The target is a LuxR family transcriptional regulator from Actinomycetes, possibly just one domain of the full protein. Its binding site combines a largely hydrophobic patch of helix, strand and loop with a neighboring polar, charged helix. An 86-residue minibinder lies across both, using two helices.

Target sequence: MIRILLVDDHPVVRQGLKGMLVADDLEVVGDAGSGAEAITQAALLKPDVVLMDLRMPEMDGVAATAKIVGTGPRVLVLTTYETDSDILRAVEAGASGYLLKDSTTEDLIAAIRAASRGETVLAPSMVAKVVGQVRTPPLSAREAEVLKLVAKGMSNVEIGRTLFISEATVKTHLLRVFNKLGVSDRTAAVTTAMDRGMLQ

Starting binder: SKEEEIERLEEEINFLFAQLNEAKREYKRKMAEIEEKYRILGSSPKNRREKRRAKEWLTAGYAFLILALYYKIRKAEERVEELRKQ

Folding the sequences together gives this model.
């Protein structure tokens, strides 16, 4: 039995969601009309999944999500089709997924089941917005230092000596560089970084 | 100490990169599972729609996960840089 808390400041929306979420393995255990009430109800009811509206007066759903996620429940954000900043805010708050309020009953139930299993969920219509927000982290200062020394032809041992870190730590930094640049070896890392203007 | 916190953050970053690599592997594995399922079921119009939809939802979910992991890595790396400047 997947226990669900509904959070939206519109009673008609909560009522409609209760009518949609009818399945043998689902139970709506409560609802809340504000972020503050959602935090209180999540602590009391200990739901498995919280369906959270992002936009509510006084405390938006992002702030409530951040506080609830640390206590155990999985949070699925429900929203109208909104700006890219709403998706990033949901990610920063630790949401398990991001769905549209006009999702079909089938999609909503499937998303709740996936979230209860620890999976992440995103409405496919939102993928372009997520791709626009997905930016690999830049090279850290230490990673850039390591890569510059690689470009000079230094071995991992020599780099470790120069930077006062172990050879194992040098290798760790290089593997992070490979991941961030989307490459699999030292030569490709140097070439790619030069092509992107990341080495000076 | 500052050095202890930096070491703790570096371990967290290693863990986050491991999760990122696992997410990529799991995405490939689950995509293959969808392909196999619908190879067995056949290519009726209904099955083609269901296959496309399953792939779209899977891709979307992993895109969200990867964004979340990159965000956590960035924050941890920024904290390490801040500590090293002190």
């Amino acid at each position: 039995m997947i226990r669900i808390l509904l959070v939206d400041d519109h009673p008609v929306v909560r009522q409609g969601l209760k009518g949609m979420l009818v399945a043998d393995d689902l139970e709506v255990v409560g609802d809340a009309g504000s972020g503050a009430e959602a935090i209180t109800q999540a602590a009391l009811l200990k739901p498995d999944v919280v369906l959270m509206d992002l936009r509510m007066p006084e405390m938006d759903g992002v702030a409530a999500t951040a506080k609830i996620v640390g206590t155990g429940p999985r949070v699925l954000v429900l929203t109208t089709y909104e700006t890219d900043s709403d998706i990033l805010r949901a990610v920063e708050a630790g949401a398990s997924g991001y769905l549209l309020k006009d999702s079909t009953t089938e999609d909503l139930i499937a998303a709740i089941r996936a979230a209860s299993r620890g999976e992440t969920v995103l409405a496919p219509s939102m993928v372009a917005k997520v791709v626009g927000q997905v930016r690999t982290p830049p090279l850290s200062a230490r990673e850039a230092e390591v890569l510059k020394l690689v470009a000079k032809g230094m071995s991992n041992v020599e780099i470790g000596r120069t930077l006062f870190i172990s050879e194992a730590t040098v290798k760790t930094h290089l593997l992070r560089v490979f991941n961030k640049l989307g490459v699999s070896d030292r030569t490709a890392a140097v070439t790619t970084a030069m092509d992107r203007g990341m080495l000076q | 100490s500052k050095e202890e916190e930096i070491e703790r953050l570096e371990e967290e970053i290693n863990f986050l990169f491991a999760q990122l690599n696992e997410a990529k592997r799991e995405y490939k594995r689950k995509m293959a599972e969808i392909e196999e399922k619908y190879r067995i079921l056949g290519s009726s119009p209904k099955n083609r729609r269901e296959k496309r939809r399953a792939k779209e939802w899977l891709t979307a979910g992993y895109a969200f996960l990867i964004l979340a992991l990159y965000y956590k890595i960035r924050k941890a790396e920024e904290r390490v840089e801040e500590l090293r400047k002190q």

All structures and binding outcomes here are computer predictions, not measurements. Each candidate mutates the incumbent, meaning the best binder so far.

Would E56->R, A60->G, G61->N and Y70->E together bind the target better or worse than the starting design?

Far worse, by prediction, and the candidate cannot be placed reliably. In the starting binder, these second-helix positions all meet target loops: E56 touches P124, A60 touches L122, the G61 backbone hydrogen-bonds to T120, and Y70 lies along V134 to P137. Losing the aromatic ring or crowding the glycine's close approach could hurt, but neither is tested alone.

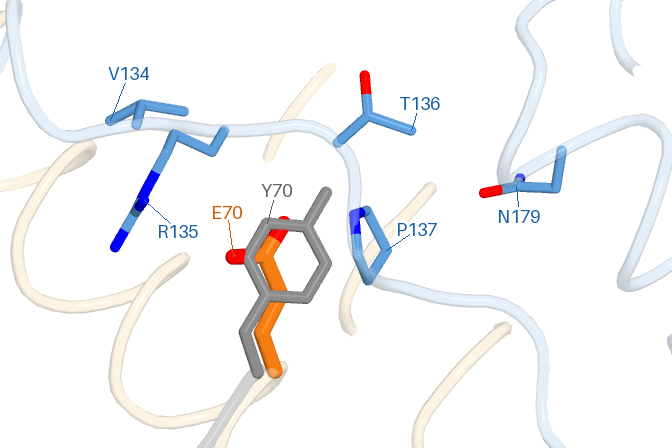
Binder Y70->E beside target V134 to P137, with the old side chain gray, the new one orange and target residues blue. In every panel, a dashed line is a polar contact in that particular model; only those that persist from model to model count as bonds in the text.

Is binding tighter, looser or the same with N21->Y, R53->K, F64->T and I73->M?

Much looser in the model, with no dependable placement. Beforehand, binder N21 hydrogen-bonds to target N179, binder R53 forms a salt bridge with target D107, and binder I73 touches target P137. Binder F64 fills a pocket lined by target V91, S96 to Y98, T120 and L122. Threonine probably underfills it, though any of the mutations may contribute.

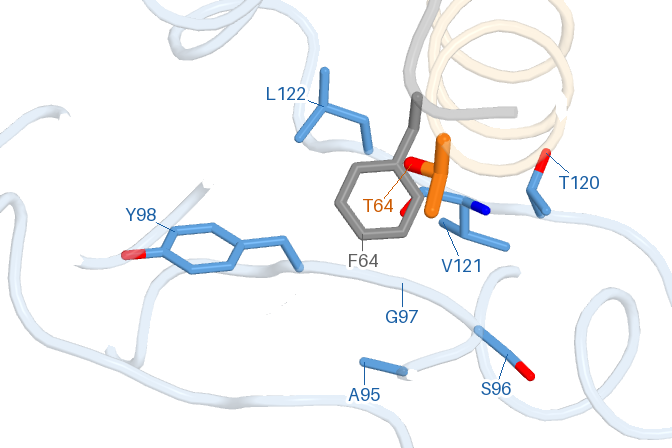
Binder F64->T, overlaid on the earlier pose, near target A95 to Y98 and T120 to L122.

Do A60->L, Y70->G, R74->K and E77->Q make a weaker or stronger partner?

Much weaker, the prediction suggests, and its position is uncertain. Glycine removes the ring that covers the target's V134 to P137 loop, which binder R74 only grazes. Glutamine cannot keep the salt bridge from binder E77 to target K180, and leucine may be too large where alanine meets target L122. These effects cannot be separated.

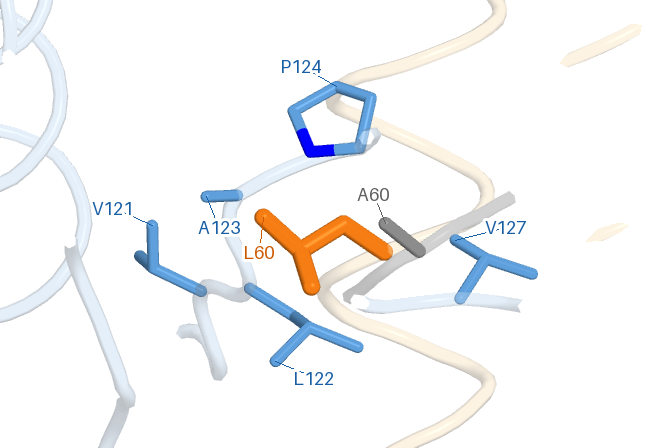
Binder A60->L, overlaid on the earlier pose, near target V121 to P124.

Would F64->E alone bind better or worse than the incumbent?

Far worse, as computed, with no trustworthy bound arrangement. This isolates binder position 64. Glutamate replaces the ring between target V91 and L122 with a charge, and burying that charge in a largely nonpolar pocket is probably costly.

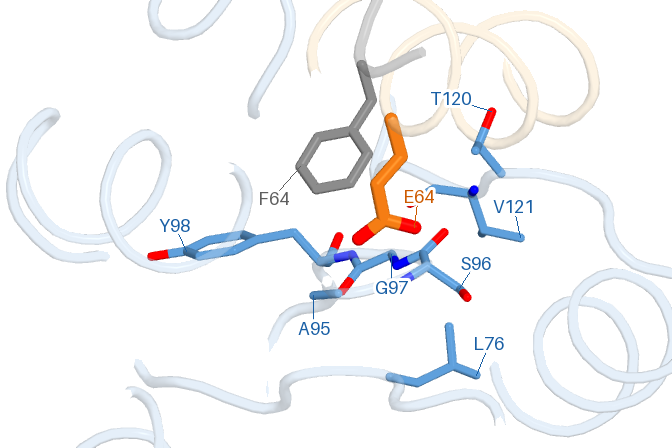
Binder F64->E, overlaid on the earlier pose, near target A95 to Y98 and T120.

What is the verdict on E10->W, K30->Y, W57->L and A63->L: tighter, looser or the same?

Much looser, by prediction, and the new contacts are unresolved. Binder W57 originally spreads over target L99, D107 and V121 to P124, a surface leucine is unlikely to cover. Binder E10 also gives up the charge that pairs with target R176. Binder K30 and A63 have little contact to lose, although added bulk there could matter.

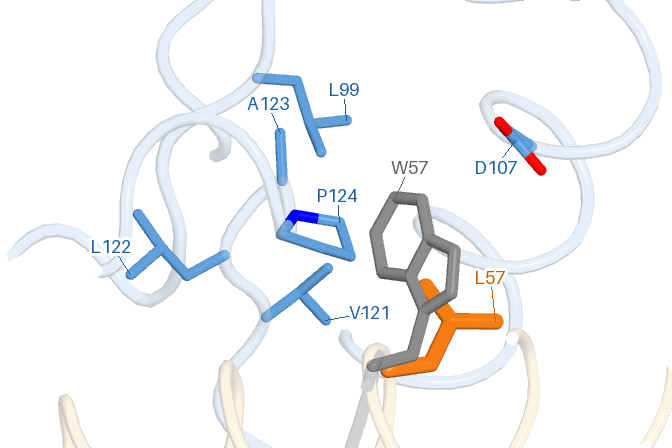
Binder W57->L, overlaid on the earlier pose, near target L99, D107 and V121 to P124.

Is the candidate with N14->Q and E56->F a weaker or stronger partner?

Much weaker, it appears from the model, which finds no convincing fit. In the incumbent, N14 hydrogen-bonds to target R176 and E56 rests against target P124. Glutamine's extra carbon may misalign that bond, or phenylalanine may crowd the proline. The starting design remains the incumbent.

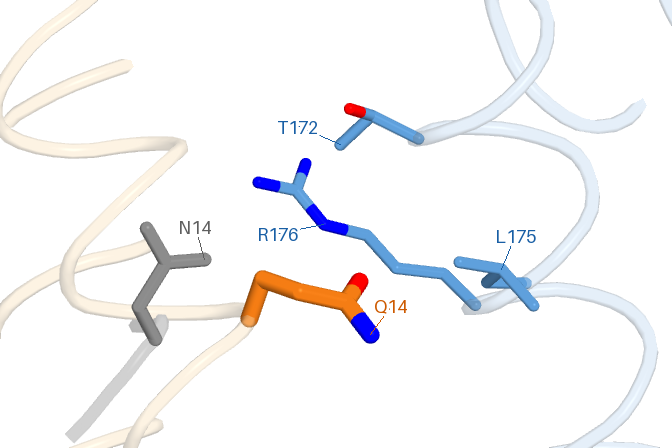
Binder N14->Q beside target T172, L175 and R176.

Would F64->W bind better or worse than the incumbent?

Better, by prediction, and the mutation is carried forward. Tryptophan keeps phenylalanine's pocket contacts, reaches target A90 and A95, and hydrogen-bonds to the A95 backbone. Its larger ring and NH donor seem to suit a pocket offering both nonpolar surface and a backbone acceptor.

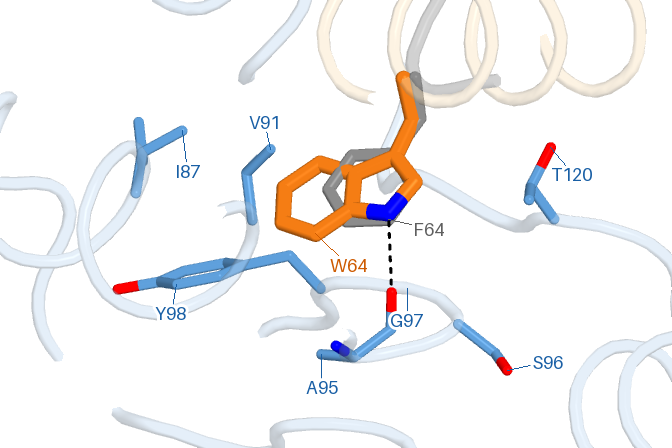
Binder F64->W among target I87, V91, A95 to Y98 and T120.

Do A63->V and I66->V make binding tighter, looser or the same?

Tighter in the model, so this candidate becomes the incumbent. Binder A63 only brushes target V130, whereas valine sits against both V130 and V131. Binder position 66 goes from no steady contact to a light touch on target V134. Better hydrophobic packing at 63 is a plausible explanation, but neither mutation is isolated.

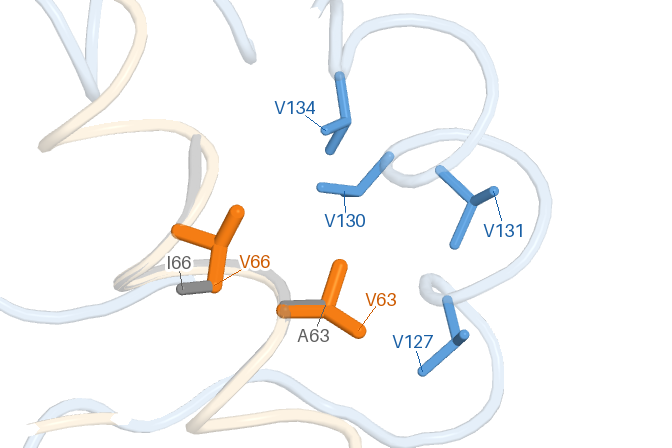
Binder A63->V and I66->V beside target V127, V130, V131 and V134.

Does the reversion W64->F make a weaker or stronger partner?

Apparently neither, as computed, so the incumbent keeps tryptophan. Phenylalanine loses the hydrogen bond to target A95 and contact with A90 and Y98, but settles against I87 and A95. With binder V63 and V66 present, either ring seems to fill the pocket adequately.

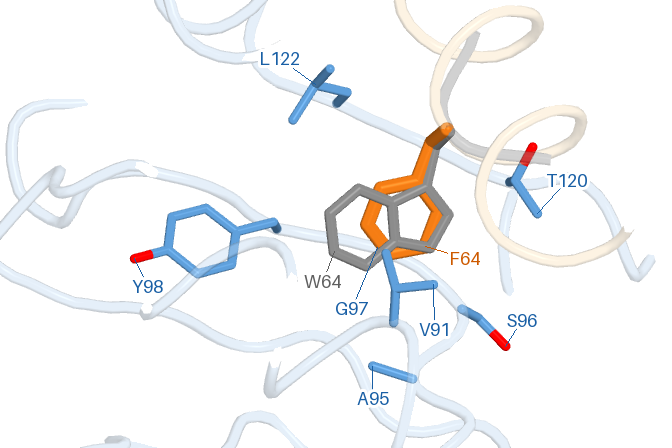
Binder W64->F among target V91, A95 to Y98, T120 and L122.

Would N14->W with W64->H bind better or worse than the incumbent?

Far worse, by prediction, with no reliable placement. Histidine is smaller and more polar than tryptophan and may fill the pocket by target V91 poorly. Meanwhile, a bulky ring replaces the binder asparagine that hydrogen-bonds to target R176. Either or both could be responsible.

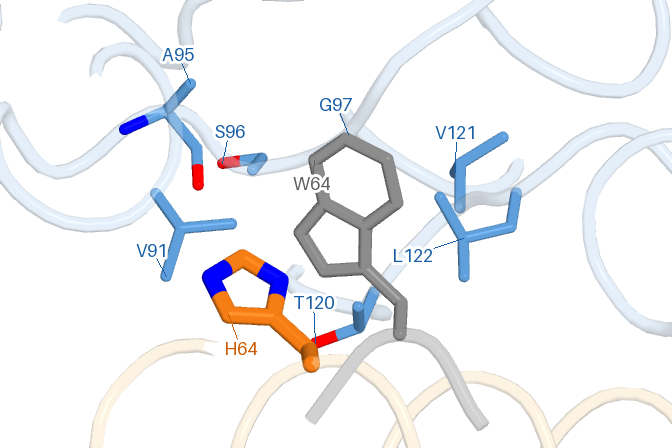
Binder W64->H among target V91, A95 to G97 and T120 to L122.

Is binding tighter, looser or the same with E77->D?

About the same in the model, and the incumbent stays. Aspartate is shorter, yet it keeps the salt bridge to target K180 and remains near the like charge of target E143. Both attraction and repulsion appear to survive the swap.

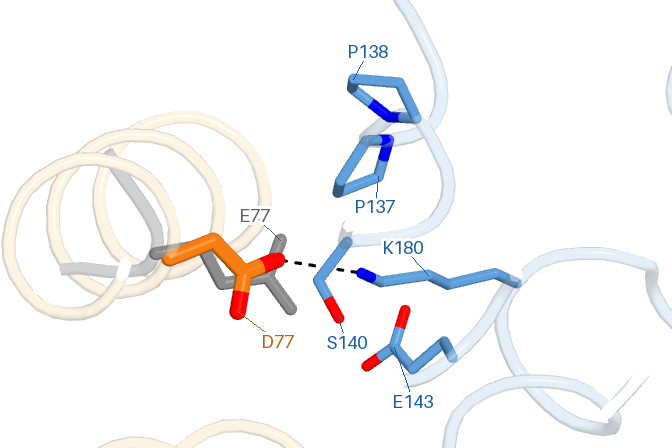
Binder E77->D beside target P137, E143 and K180.

Do E10->Y, R53->N, A68->F and E77->Y make a weaker or stronger partner?

Much weaker, the prediction suggests, and the binder shifts position. Salt bridges vanish between binder E10 and target R176, binder R53 and target E106 and D107, and binder E77 and target K180. The new tyrosines instead meet the target's C-terminal end around M198, while binder I13, N14 and F17 all lose target R176. Position 68 of the binder still only skims target V91. The charge pairs may help hold the helices in register.

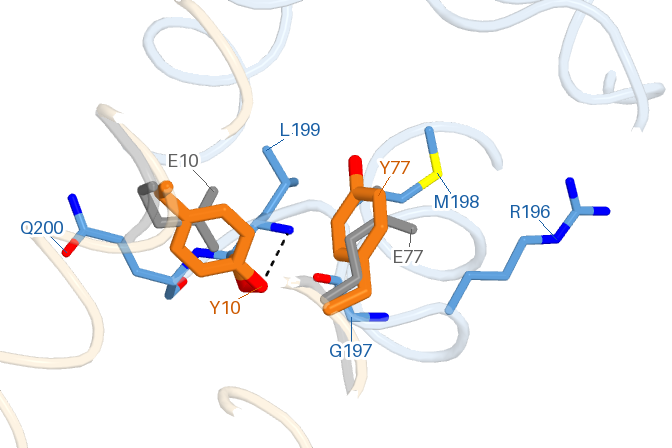
Binder E10->Y and E77->Y, with the designs superimposed, near target R196 to Q200.

Would Y62->F, W64->F, E77->D and R84->Y together bind better or worse than the incumbent?

Better, as computed, and all four are carried forward. Tyrosine at binder position 84 makes no steady contact, but it removes a positive charge near target R142, which may ease repulsion. Binder position 62 has no lasting contact before or after. Binder F64 occupies the pocket without tryptophan's hydrogen bond, and D77 still pairs with target K180; each of those mutations made little difference alone. Binder V63 actually loses its close fit against target V130 and V131, so the contacts explain the gain only partly.

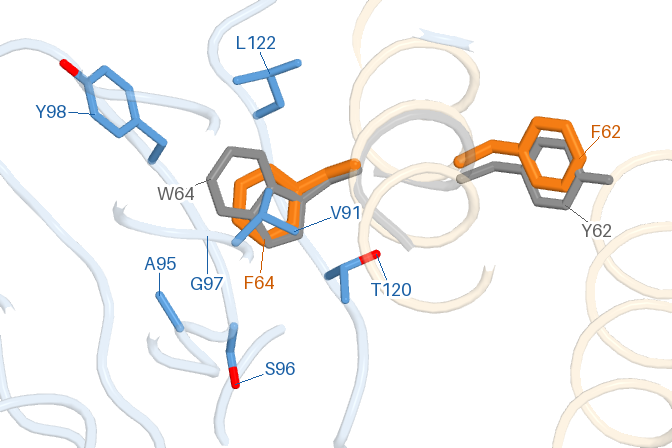
Binder W64->F and Y62->F, with target V91, A95 to Y98, T120 and L122.

What is the verdict on E50->Q with V63->K: tighter, looser or the same?

Looser, by prediction, so neither is kept. Binder position 50 has no steady contact in either form. Lysine at 63 reaches target V127 and V131, where valine made only glancing contact with that patch, and binder F64 loses target A95. Placing a charge against valines may cost more than the extra contact returns.

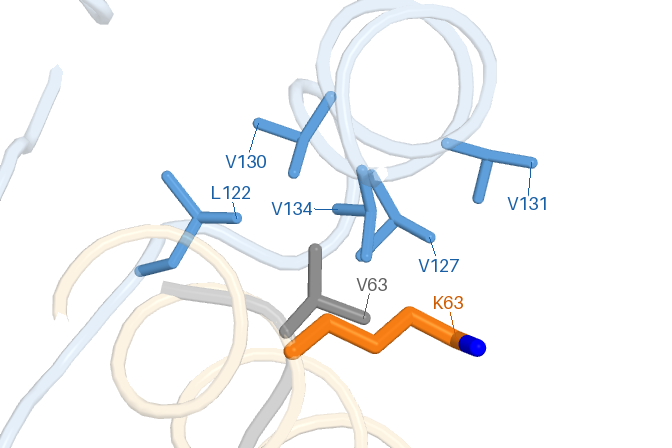
Binder V63->K beside target L122, V127, V130, V131 and V134.

Is the candidate with N21->Q and R79->E a weaker or stronger partner?

Apparently neither, in the model, and the incumbent stands. By now binder N21 only grazes target N179, and glutamine does likewise. Binder position 79 has no steady contact with either charge, which probably explains why the reversal is tolerated.

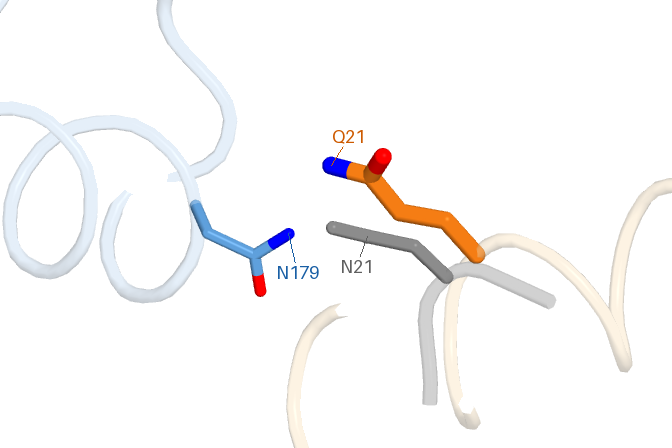
Binder N21->Q beside target N179.

The best design overall carries Y62->F, A63->V, I66->V, E77->D and R84->Y, with position 64 back at phenylalanine. It is predicted to bind far better than the start, with a confidently modelled interface.

Final binder: SKEEEIERLEEEINFLFAQLNEAKREYKRKMAEIEEKYRILGSSPKNRREKRRAKEWLTAGFVFLVLALYYKIRKADERVEELYKQ

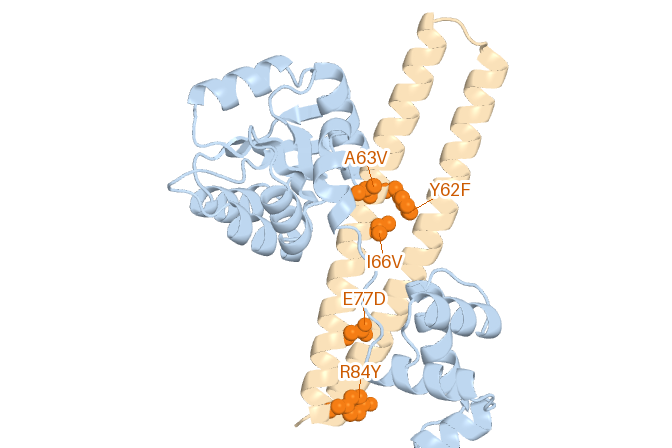
The whole final complex, with the target pale blue, the binder pale orange and side chains that differ from the start as orange spheres.

What, then, does this target want from a binder?

The predictions favor a hydrophobic second helix centered on phenylalanine or tryptophan at 64, in the pocket by target V91 and L122. Around it, binder W57 covers target L99 and P124, binder L67 meets target V91 and V130, and binder Y70 follows the loop to target P137. The best design keeps small residues at 60 and 61 and a modest nonpolar one at 63.

They also favor keeping the polar anchors: binder E10 and N14 on target R176, supported by binder I13 and F17; binder R53 against target D107; and either acid at binder 77 against target K180. The clearest thing to avoid is an acid at 64. Evidence from combined mutations also argues against small or polar residues there, lysine at 63, shrinking the aromatics at 57 and 70, and removing the salt bridges.